The target is an HMA domain-containing protein from Orbiliaceae.

Target sequence: MSKEYGFEAEMSCSGCSGAIEKVLSRWKERQHNFLEYATDLTTKTVTVTAPESLSAKDIHDKIDNVKNVSSAWEVLADGTKKYYQFKPGQIGEPYLE

Starting nanobody, numbered sequentially along its chain: QVQLQESGGGLVQAGGSLRLSCAASGTDDIIIIMGWYRQAPGKERELVASIAYNGKTYYADSVKGRFTISRDNAKNTVYLQMNSLKPEDTAVYYCAVNLETATISSENYPYWGQGTQVTVSS

Backbone model:
């Protein structure tokens, strides 16, 4: 089973998104996971589909060491977003609505 | 295979300054953490300062306010500006890098330089 996540990160140019994609590509190749990812410079968003064995914290930490992450969420089956509590560089527990 | 080329060590009087450089080559991957370690005779190796690709830094308490770490991501080069040097700063300084991930303060790095001697005379 896999989950879909979104992360807002500091991406001002293609070089910034390229660095994030390189790190995620290396992680996918070396871990042999069904990791899928994309970056969007317009929304400054990284989307990641990952197996349940990877936590939101694991994914956050990979991205954050490259470019600071300011927001994170899980995309639920009905398309709604479950946001994580956030301090700079530190991802917390998900919100309950 | 990552290769590290260190430079900038030497002999300096107490109160003086030195700037260390370390250029990484041999990889197209993003180097996530770059750092400087030192080892004085009879002592264990200790982390001096490290810096992540995003610019986040760590400093050992003994060097805060005197040393500044920086990096140039385009050149894969890390620098250590060492000011107000003291005799206890005398050590071999090693560059180290991690391509995967590491806590910014980790002592477990897979790639190390040969080391450069810094000697601070009183």
């Amino acid at each position: 089973m896999s989950k879909e996540y979104g992360f807002e990160a500091e991406m001002s140019c293609s070089g910034c998104s390229g660095a994030i994609e390189k790190v995620l590509s290396r992680w996918k190749e070396r871990q042999h996971n069904f990791l899928e990812y994309a970056t969007d410079l317009t929304t400054k968003t990284v989307t990641v589909t990952a197996p349940e064995s990877l936590s939101a914290k694991d994914i956050h930490d990979k991205i954050d060491n490259v470019k600071n992450v300011s927001s994170a969420w899980e995309v639920l089956a009905d398309g709604t977003k479950k946001y994580y509590q956030f301090k700079p560089g530190q991802i917390g527990e998900p919100y309950l609505e | 295979q990552v290769q590290l080329q260190e430079s900038g060590g030497g002999l300096v009087q107490a109160g003086g300054s030195l700037r260390l450089s370390c250029a990484a080559s041999g990889t197209d991957d993003i180097i996530i953490i770059m750092g400087w370690y030192r080892q004085a005779p009879g002592k264990e190796r200790e982390l001096v300062a490290s810096i992540a690709y995003n610019g986040k830094t760590y400093y050992a308490d003994s060097v805060k306010g005197r040393f500044t770490i920086s990096r140039d991501n385009a050149k894969n080069t890390v620098y250590l500006q060492m000011n107000s040097l003291k005799p206890e700063d005398t050590a071999v300084y090693y560059c180290a890098v991690n391509l995967e991930t590491a806590t910014i303060s980790s002592e477990n790095y897979p790639y190390w330089g040969q080391g450069t001697q810094v000697t601070v005379s009183s």

Every structure and outcome that follows is a computed prediction, untested by experiment.

## Step 1: positions 32, 54 and 99

Our model estimates that changing the binder's Ile32 to Tyr, Asn54 to Tyr and Leu99 to Arg greatly diminishes binding. In the parent, our best design so far, Ile32 rests against target Asn65, Asn54 hydrogen-bonds to target Asp64, Asn65 and Asn68, and Leu99 lies against target Arg26. The variant has no reliable pose, but the tyrosines may crowd that patch, and the new arginine may repel Arg26. We keep the parent.

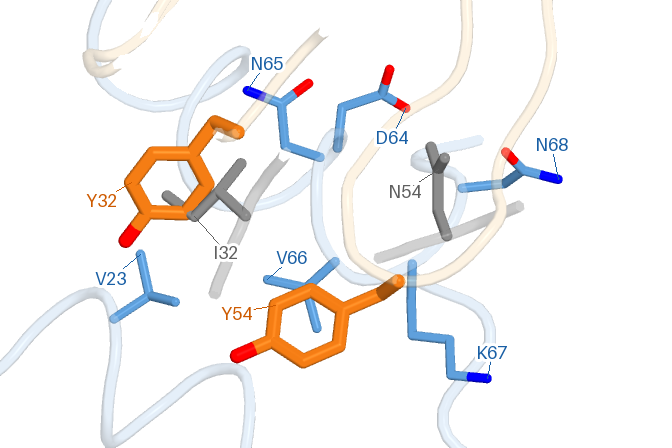
Asn54 to Tyr and Ile32 to Tyr near target Val23, Asp64, Asn65 and Asn68, with old side chains gray, new ones orange and target residues blue. The close-ups each come from a single predicted structure, whose polar contacts are dashed; a bond that most other predictions lack is treated as absent in the text.

## Step 2: positions 28, 32 and 99

When you put Asp28 to Glu, Ile32 to Lys and Leu99 to Ile into the binder, predicted affinity falls sharply. The parent's Asp28 makes a backbone hydrogen bond to target Lys22, while the variant's contacts are uncertain. Lys32 is one suspect, since it brings positive charge toward an already basic surface.

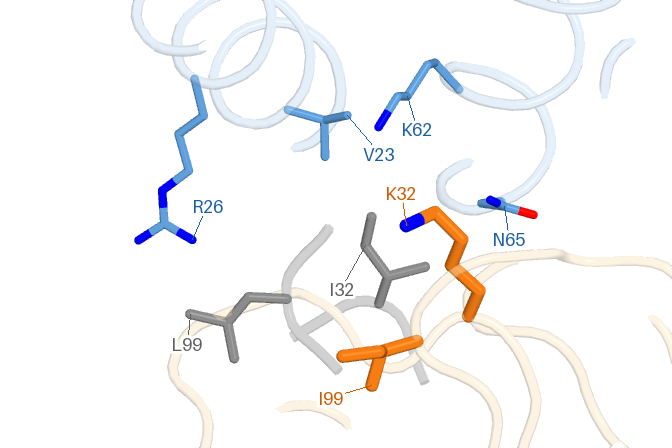
Ile32 to Lys and Leu99 to Ile, with target Val23, Arg26, Lys62 and Asn65.

## Step 3: positions 28, 29 and 100

As for Asp28 to Val, Asp29 to Arg and Glu100 to Arg, modelled binding suffers badly. In the parent, Asp29 forms a salt bridge with target Arg26, and Glu100 pairs with target Arg26 and Arg30. Reversing both charges probably turns attraction into repulsion, though the variant cannot be placed with confidence.

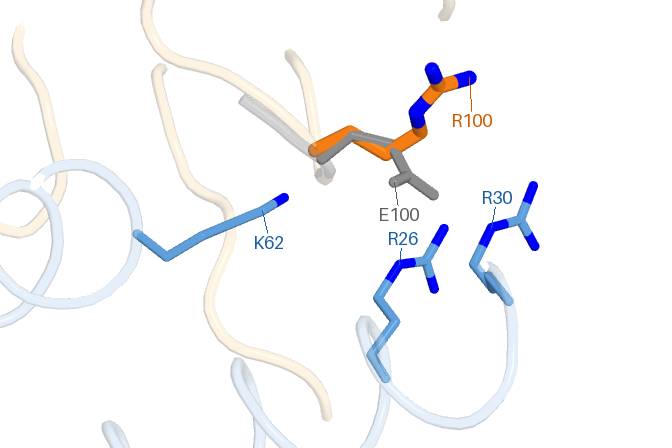
Glu100 to Arg, overlaid on the parent's pose, with target Arg26, Arg30 and Lys62.

## Step 4: positions 29, 30 and 53

Predicted binding by the variant with Asp29 to Tyr, Ile30 to Arg and Tyr53 to Phe trails far behind the parent's. Ile30 normally sits against target Ala19, Lys22 and Val23, and Tyr53 against target Ala19 and Val66. No dependable pose emerges, plausibly because arginine suits that largely nonpolar patch poorly and Tyr29 cannot form a salt bridge.

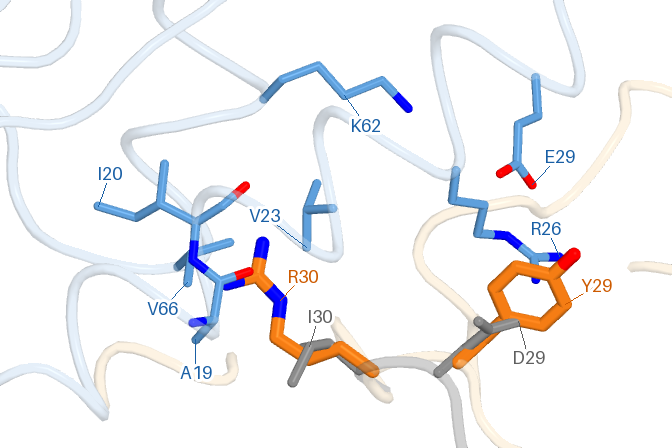
Ile30 to Arg and Asp29 to Tyr, overlaid on the parent's pose, with target Ala19, Val23 and Arg26.

## Step 5: position 28

What Asp28 to Phe does to predicted binding is weaken it. The parent's hydrogen bond to target Lys22 involves backbone, yet swapping this side chain alone leaves the pose uncertain. Perhaps the negative charge helps near that lysine.

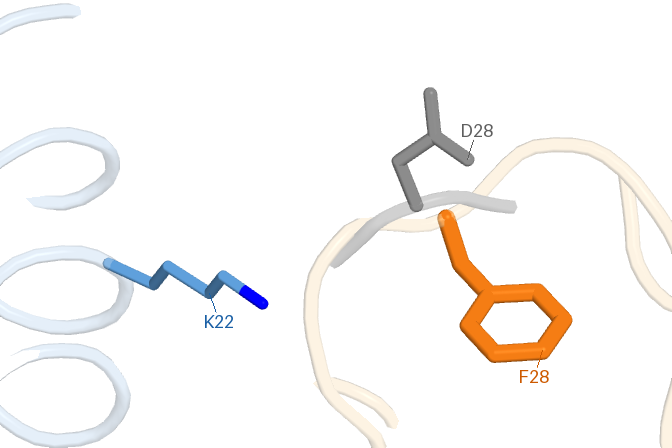
Asp28 to Phe beside target Lys22.

## Step 6: positions 30, 53 and 100

Our model estimates that Ile30 to Glu, Tyr53 to Ile and Glu100 to Ala together reduce binding severely. With no trustworthy pose, we reason from the parent. Glu30 would put a charge against target Ala19 and Val23, Ile53 gives up an aromatic ring, and Ala100 cannot pair with the target's arginines.

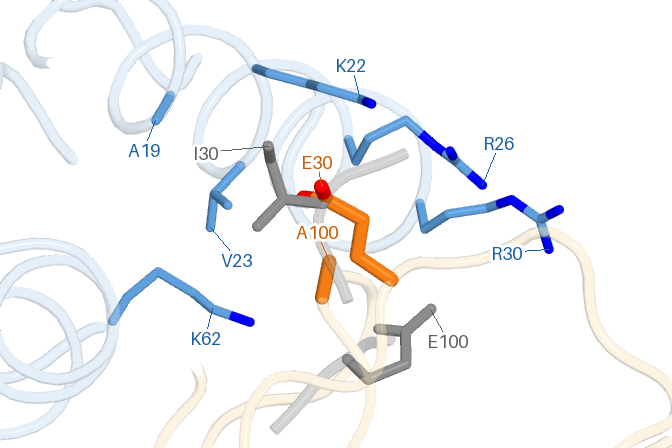
Glu100 to Ala and Ile30 to Glu, with target Ala19, Val23, Arg26 and Arg30.

## Step 7: positions 28, 32 and 53

When you introduce Asp28 to Ser, Ile32 to Val and Tyr53 to Pro, computed affinity drops steeply. Proline removes the ring that covers target Ala19 and Val66 and may distort the binder's CDR2 loop, while valine shortens the reach toward target Asn65. The new contacts are unresolved, and we cannot separate these effects.

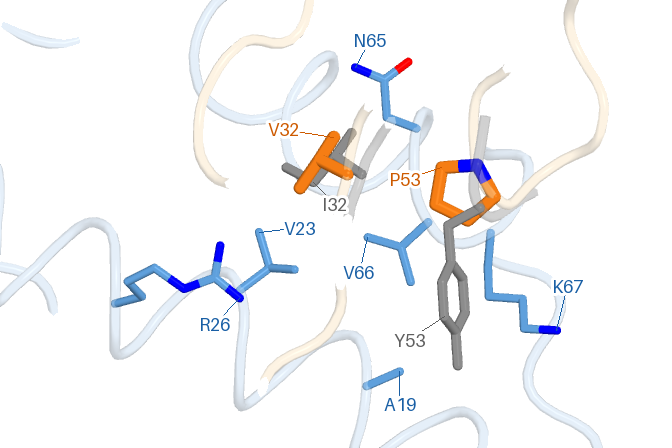
Tyr53 to Pro and Ile32 to Val, with target Ala19, Val23, Asn65 and Val66.

## Step 8: positions 32, 53 and 99

Modelled binding with Ile32 to His, Tyr53 to Leu and Leu99 to Tyr falls far short of the parent's. The original side chains all provide packing, against target Asn65, Val66 and Arg26 respectively. Their replacements may fit those surfaces poorly, although there is no convincing pose to check. The starting design remains our parent.

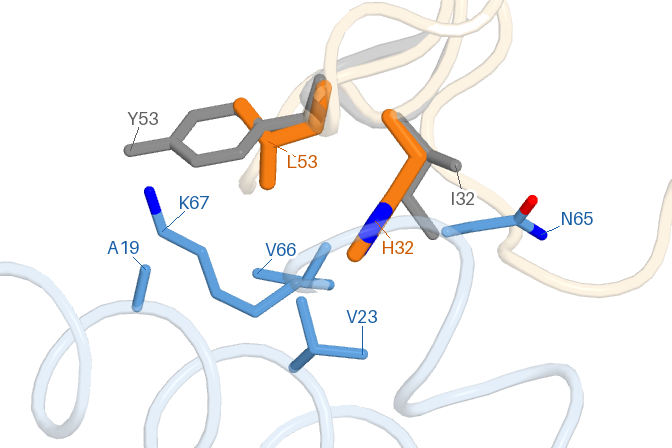
Tyr53 to Leu and Ile32 to His, overlaid on the parent's pose, with target Ala19, Asn65 and Val66.

## Step 9: position 102

What Ala102 to Val does to predicted binding is leave it about as it is. Alanine has no stable contact, whereas valine nestles against target Asp61 and Lys62 and makes a backbone hydrogen bond to target Asn65. Meanwhile, binder Glu100 loses its salt bridge to target Arg26, which may cancel the gain. We stay with the parent.

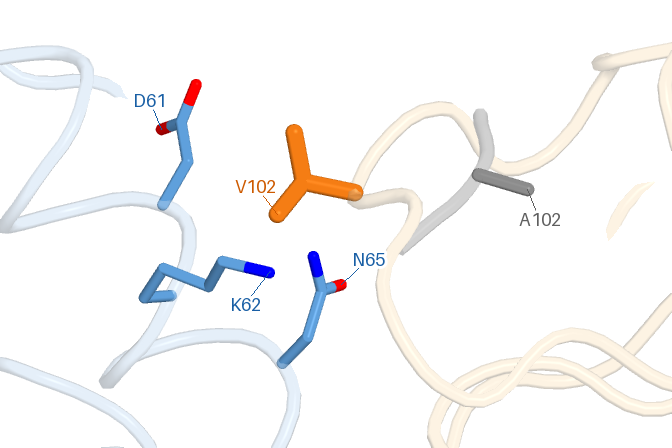
Ala102 to Val, with target Asp61, Lys62 and Asn65.

## Step 10: position 52

Our model estimates that Ala52 to Gly boosts binding. Alanine only grazes target Asn65, and glycine has no lasting contact. Binder Asp29 gains a salt bridge to target Arg30, but Asn54 loses its hydrogen bond to target Asn68, and Leu99 leaves target Arg26. These contacts do not readily explain the gain; glycine may let the loop settle differently. This variant becomes the parent.

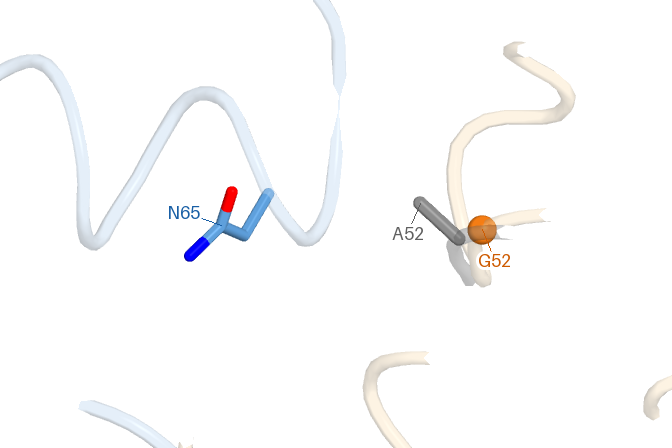
Ala52 to Gly beside target Asn65.

## Step 11: positions 30, 100 and 102

When you put Ile30 to Val, Glu100 to Asp and Ala102 to Val into the new parent, predicted affinity rises. Val30 keeps the contacts with target Ala19, Lys22 and Val23, and Val102, like the alanine, merely brushes target Asn65. Glu100 hardly reaches the target in this parent, but the shorter Asp100 forms salt bridges with target Arg26 and Arg30 and a backbone hydrogen bond to target Lys62.

Elsewhere in the binder, Ile32 gains packing against target Val23 and Leu99 returns to target Arg26, while Asp29 loses its bridge to target Arg30. A better placed acid is a plausible explanation, but it is not tested alone. All three substitutions carry forward.

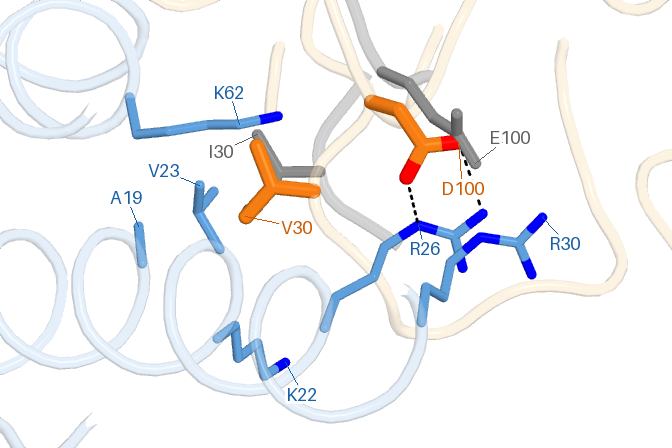
Ile30 to Val and Glu100 to Asp, with target Ala19, Lys22, Val23, Arg26, Arg30 and Lys62.

## Step 12: position 29

With Asp29 to Glu, computed binding suffers. Glutamate retains the salt bridge to target Arg26 but no longer lies against it. Binder Leu99 and Asp100 also lose their hold on that arginine, and Ile32 leaves target Val23. In this parent, the extra methylene seems to unsettle its neighbours, so we keep aspartate.

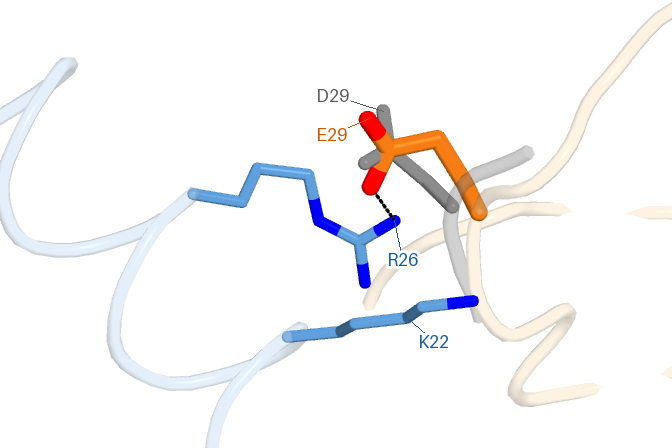
Asp29 to Glu, with target Lys22 and Arg26.

## Step 13: position 28

Binding by the Asp28 to Ser variant is predicted to trail the parent's. The backbone hydrogen bond to target Lys22 survives, but binder Ile32 loses contact with target Val23. Both a large nonpolar residue and a small polar one now fare worse here, suggesting that the charge matters. Asp28 stays.

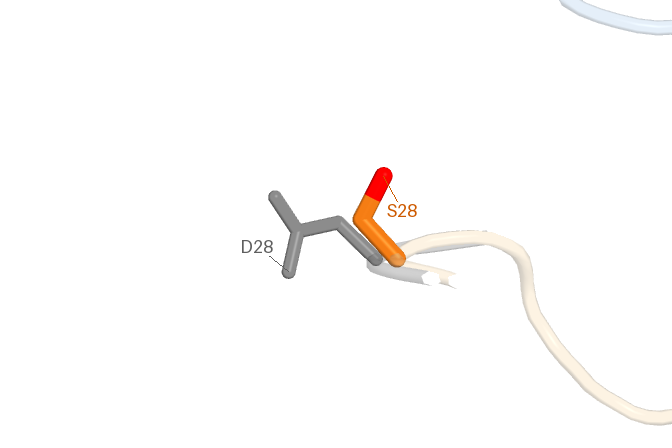
Asp28 to Ser, with no target residue near enough to draw.

## Step 14: positions 29, 32 and 105

What Asp29 to Glu, Ile32 to Leu and Ser105 to Arg do to modelled binding is strengthen it. Glu29 rests against target Arg26 without the former salt bridge. Leu32 keeps target Val23 but releases target Asn65, against which binder Val102 now packs. Position 105 has no steady contact before or after, and binder Lys56 loses a salt bridge to target Asp64.

The contacts leave this gain largely unexplained. Since Glu29 alone is unfavorable in the same parent, Leu32, Arg105 or both presumably offset or alter its effect. We carry all three forward.

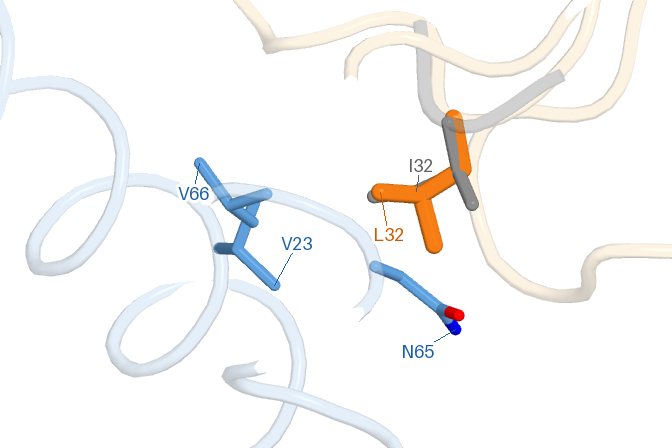
Ile32 to Leu, with target Val23, Asn65 and Val66.

## Step 15: positions 32, 53 and 99

Our model estimates that Leu32 to Arg, Tyr53 to Phe and Leu99 to Phe weaken binding drastically. The variant's placement is unreliable, but Arg32 would put a charge where leucine meets the hydrophobic Val23 of the target. Losing the hydroxyl at 53, or adding a ring beside target Arg26, could also contribute.

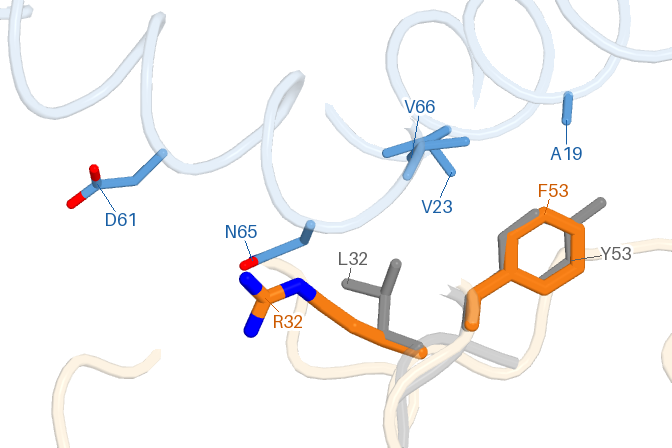
Leu32 to Arg and Tyr53 to Phe, overlaid on the parent's pose, with target Ala19, Val23 and Val66.

## Step 16: positions 29, 30 and 99

When you introduce Glu29 to Asp, Val30 to Tyr and Leu99 to Ala, expected affinity falls a long way. Tyrosine may be too bulky for valine's place against target Ala19, Lys22 and Val23, and alanine too short to reach target Arg26. No clear pose confirms either idea.

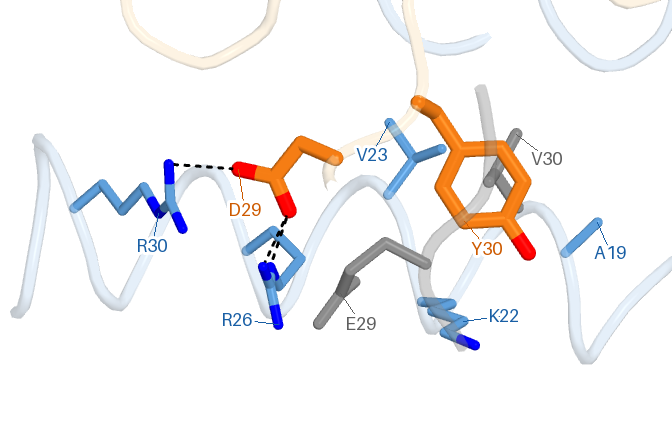
Val30 to Tyr and Glu29 to Asp, with target Ala19, Lys22, Val23 and Arg26.

## Step 17: positions 30, 53 and 100

As for Val30 to Phe, Tyr53 to Phe and Asp100 to Thr, predicted binding suffers heavily. The pose is again in doubt. A ring at 30 may crowd the target helix, and threonine cannot replace aspartate's salt bridges to target Arg26 and Arg30. The parent stands.

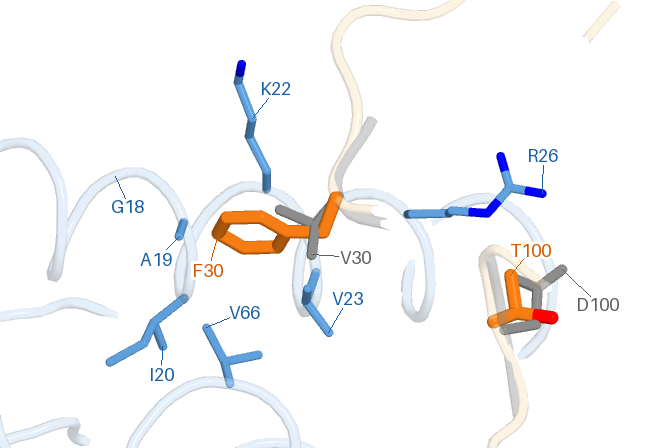
Asp100 to Thr and Val30 to Phe, overlaid on the parent's pose, with target Ala19, Lys22, Val23 and Arg26.

## What this target wants

The best design overall comes from step 14, and carries Asp29 to Glu, Ile30 to Val, Ile32 to Leu, Ala52 to Gly, Glu100 to Asp, Ala102 to Val and Ser105 to Arg. It is predicted to bind far better than the start, with moderate confidence in its interface.

Final sequence: QVQLQESGGGLVQAGGSLRLSCAASGTDEVILIMGWYRQAPGKERELVASIGYNGKTYYADSVKGRFTISRDNAKNTVYLQMNSLKPEDTAVYYCAVNLDTVTIRSENYPYWGQGTQVTVSS

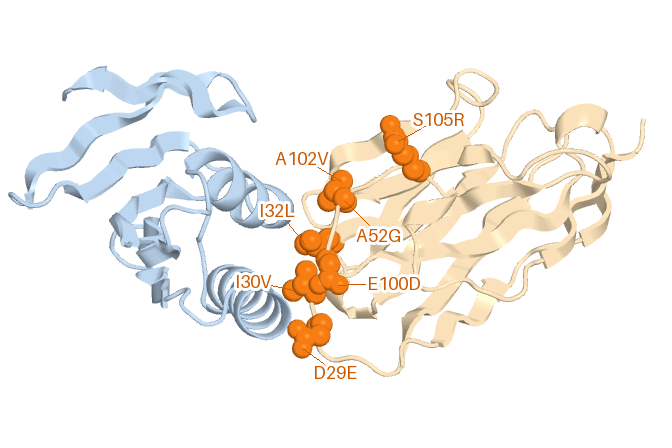
The final complex, with the target pale blue, the binder pale orange and side chains that differ from the start as orange spheres.

The predictions favor acids facing the target's basic helical surface: binder Asp28 near target Lys22, an acid at 29 beside target Arg26, and Asp100 pairing with target Arg26 and Arg30. The preferred length at 29 may depend on the accompanying substitutions.

For packing, they favor aliphatic side chains: binder Val30 against target Ala19, Lys22 and Val23, Leu32 against target Val23, Leu99 against target Arg26, and Val102 against target Asn65. In the binder's CDR2, they favor Gly52, the only substitution to help on its own, alongside Tyr53 covering target Ala19 and Val66 and Asn54 hydrogen-bonding to the backbone of target Asp64 and Asn65.

They argue against removing the binder's acids, putting charges or rings at 30 and 32, and replacing Tyr53 or Leu99. Apart from the loss of Asp28, these warnings rest on combined substitutions, so each individual cost remains uncertain.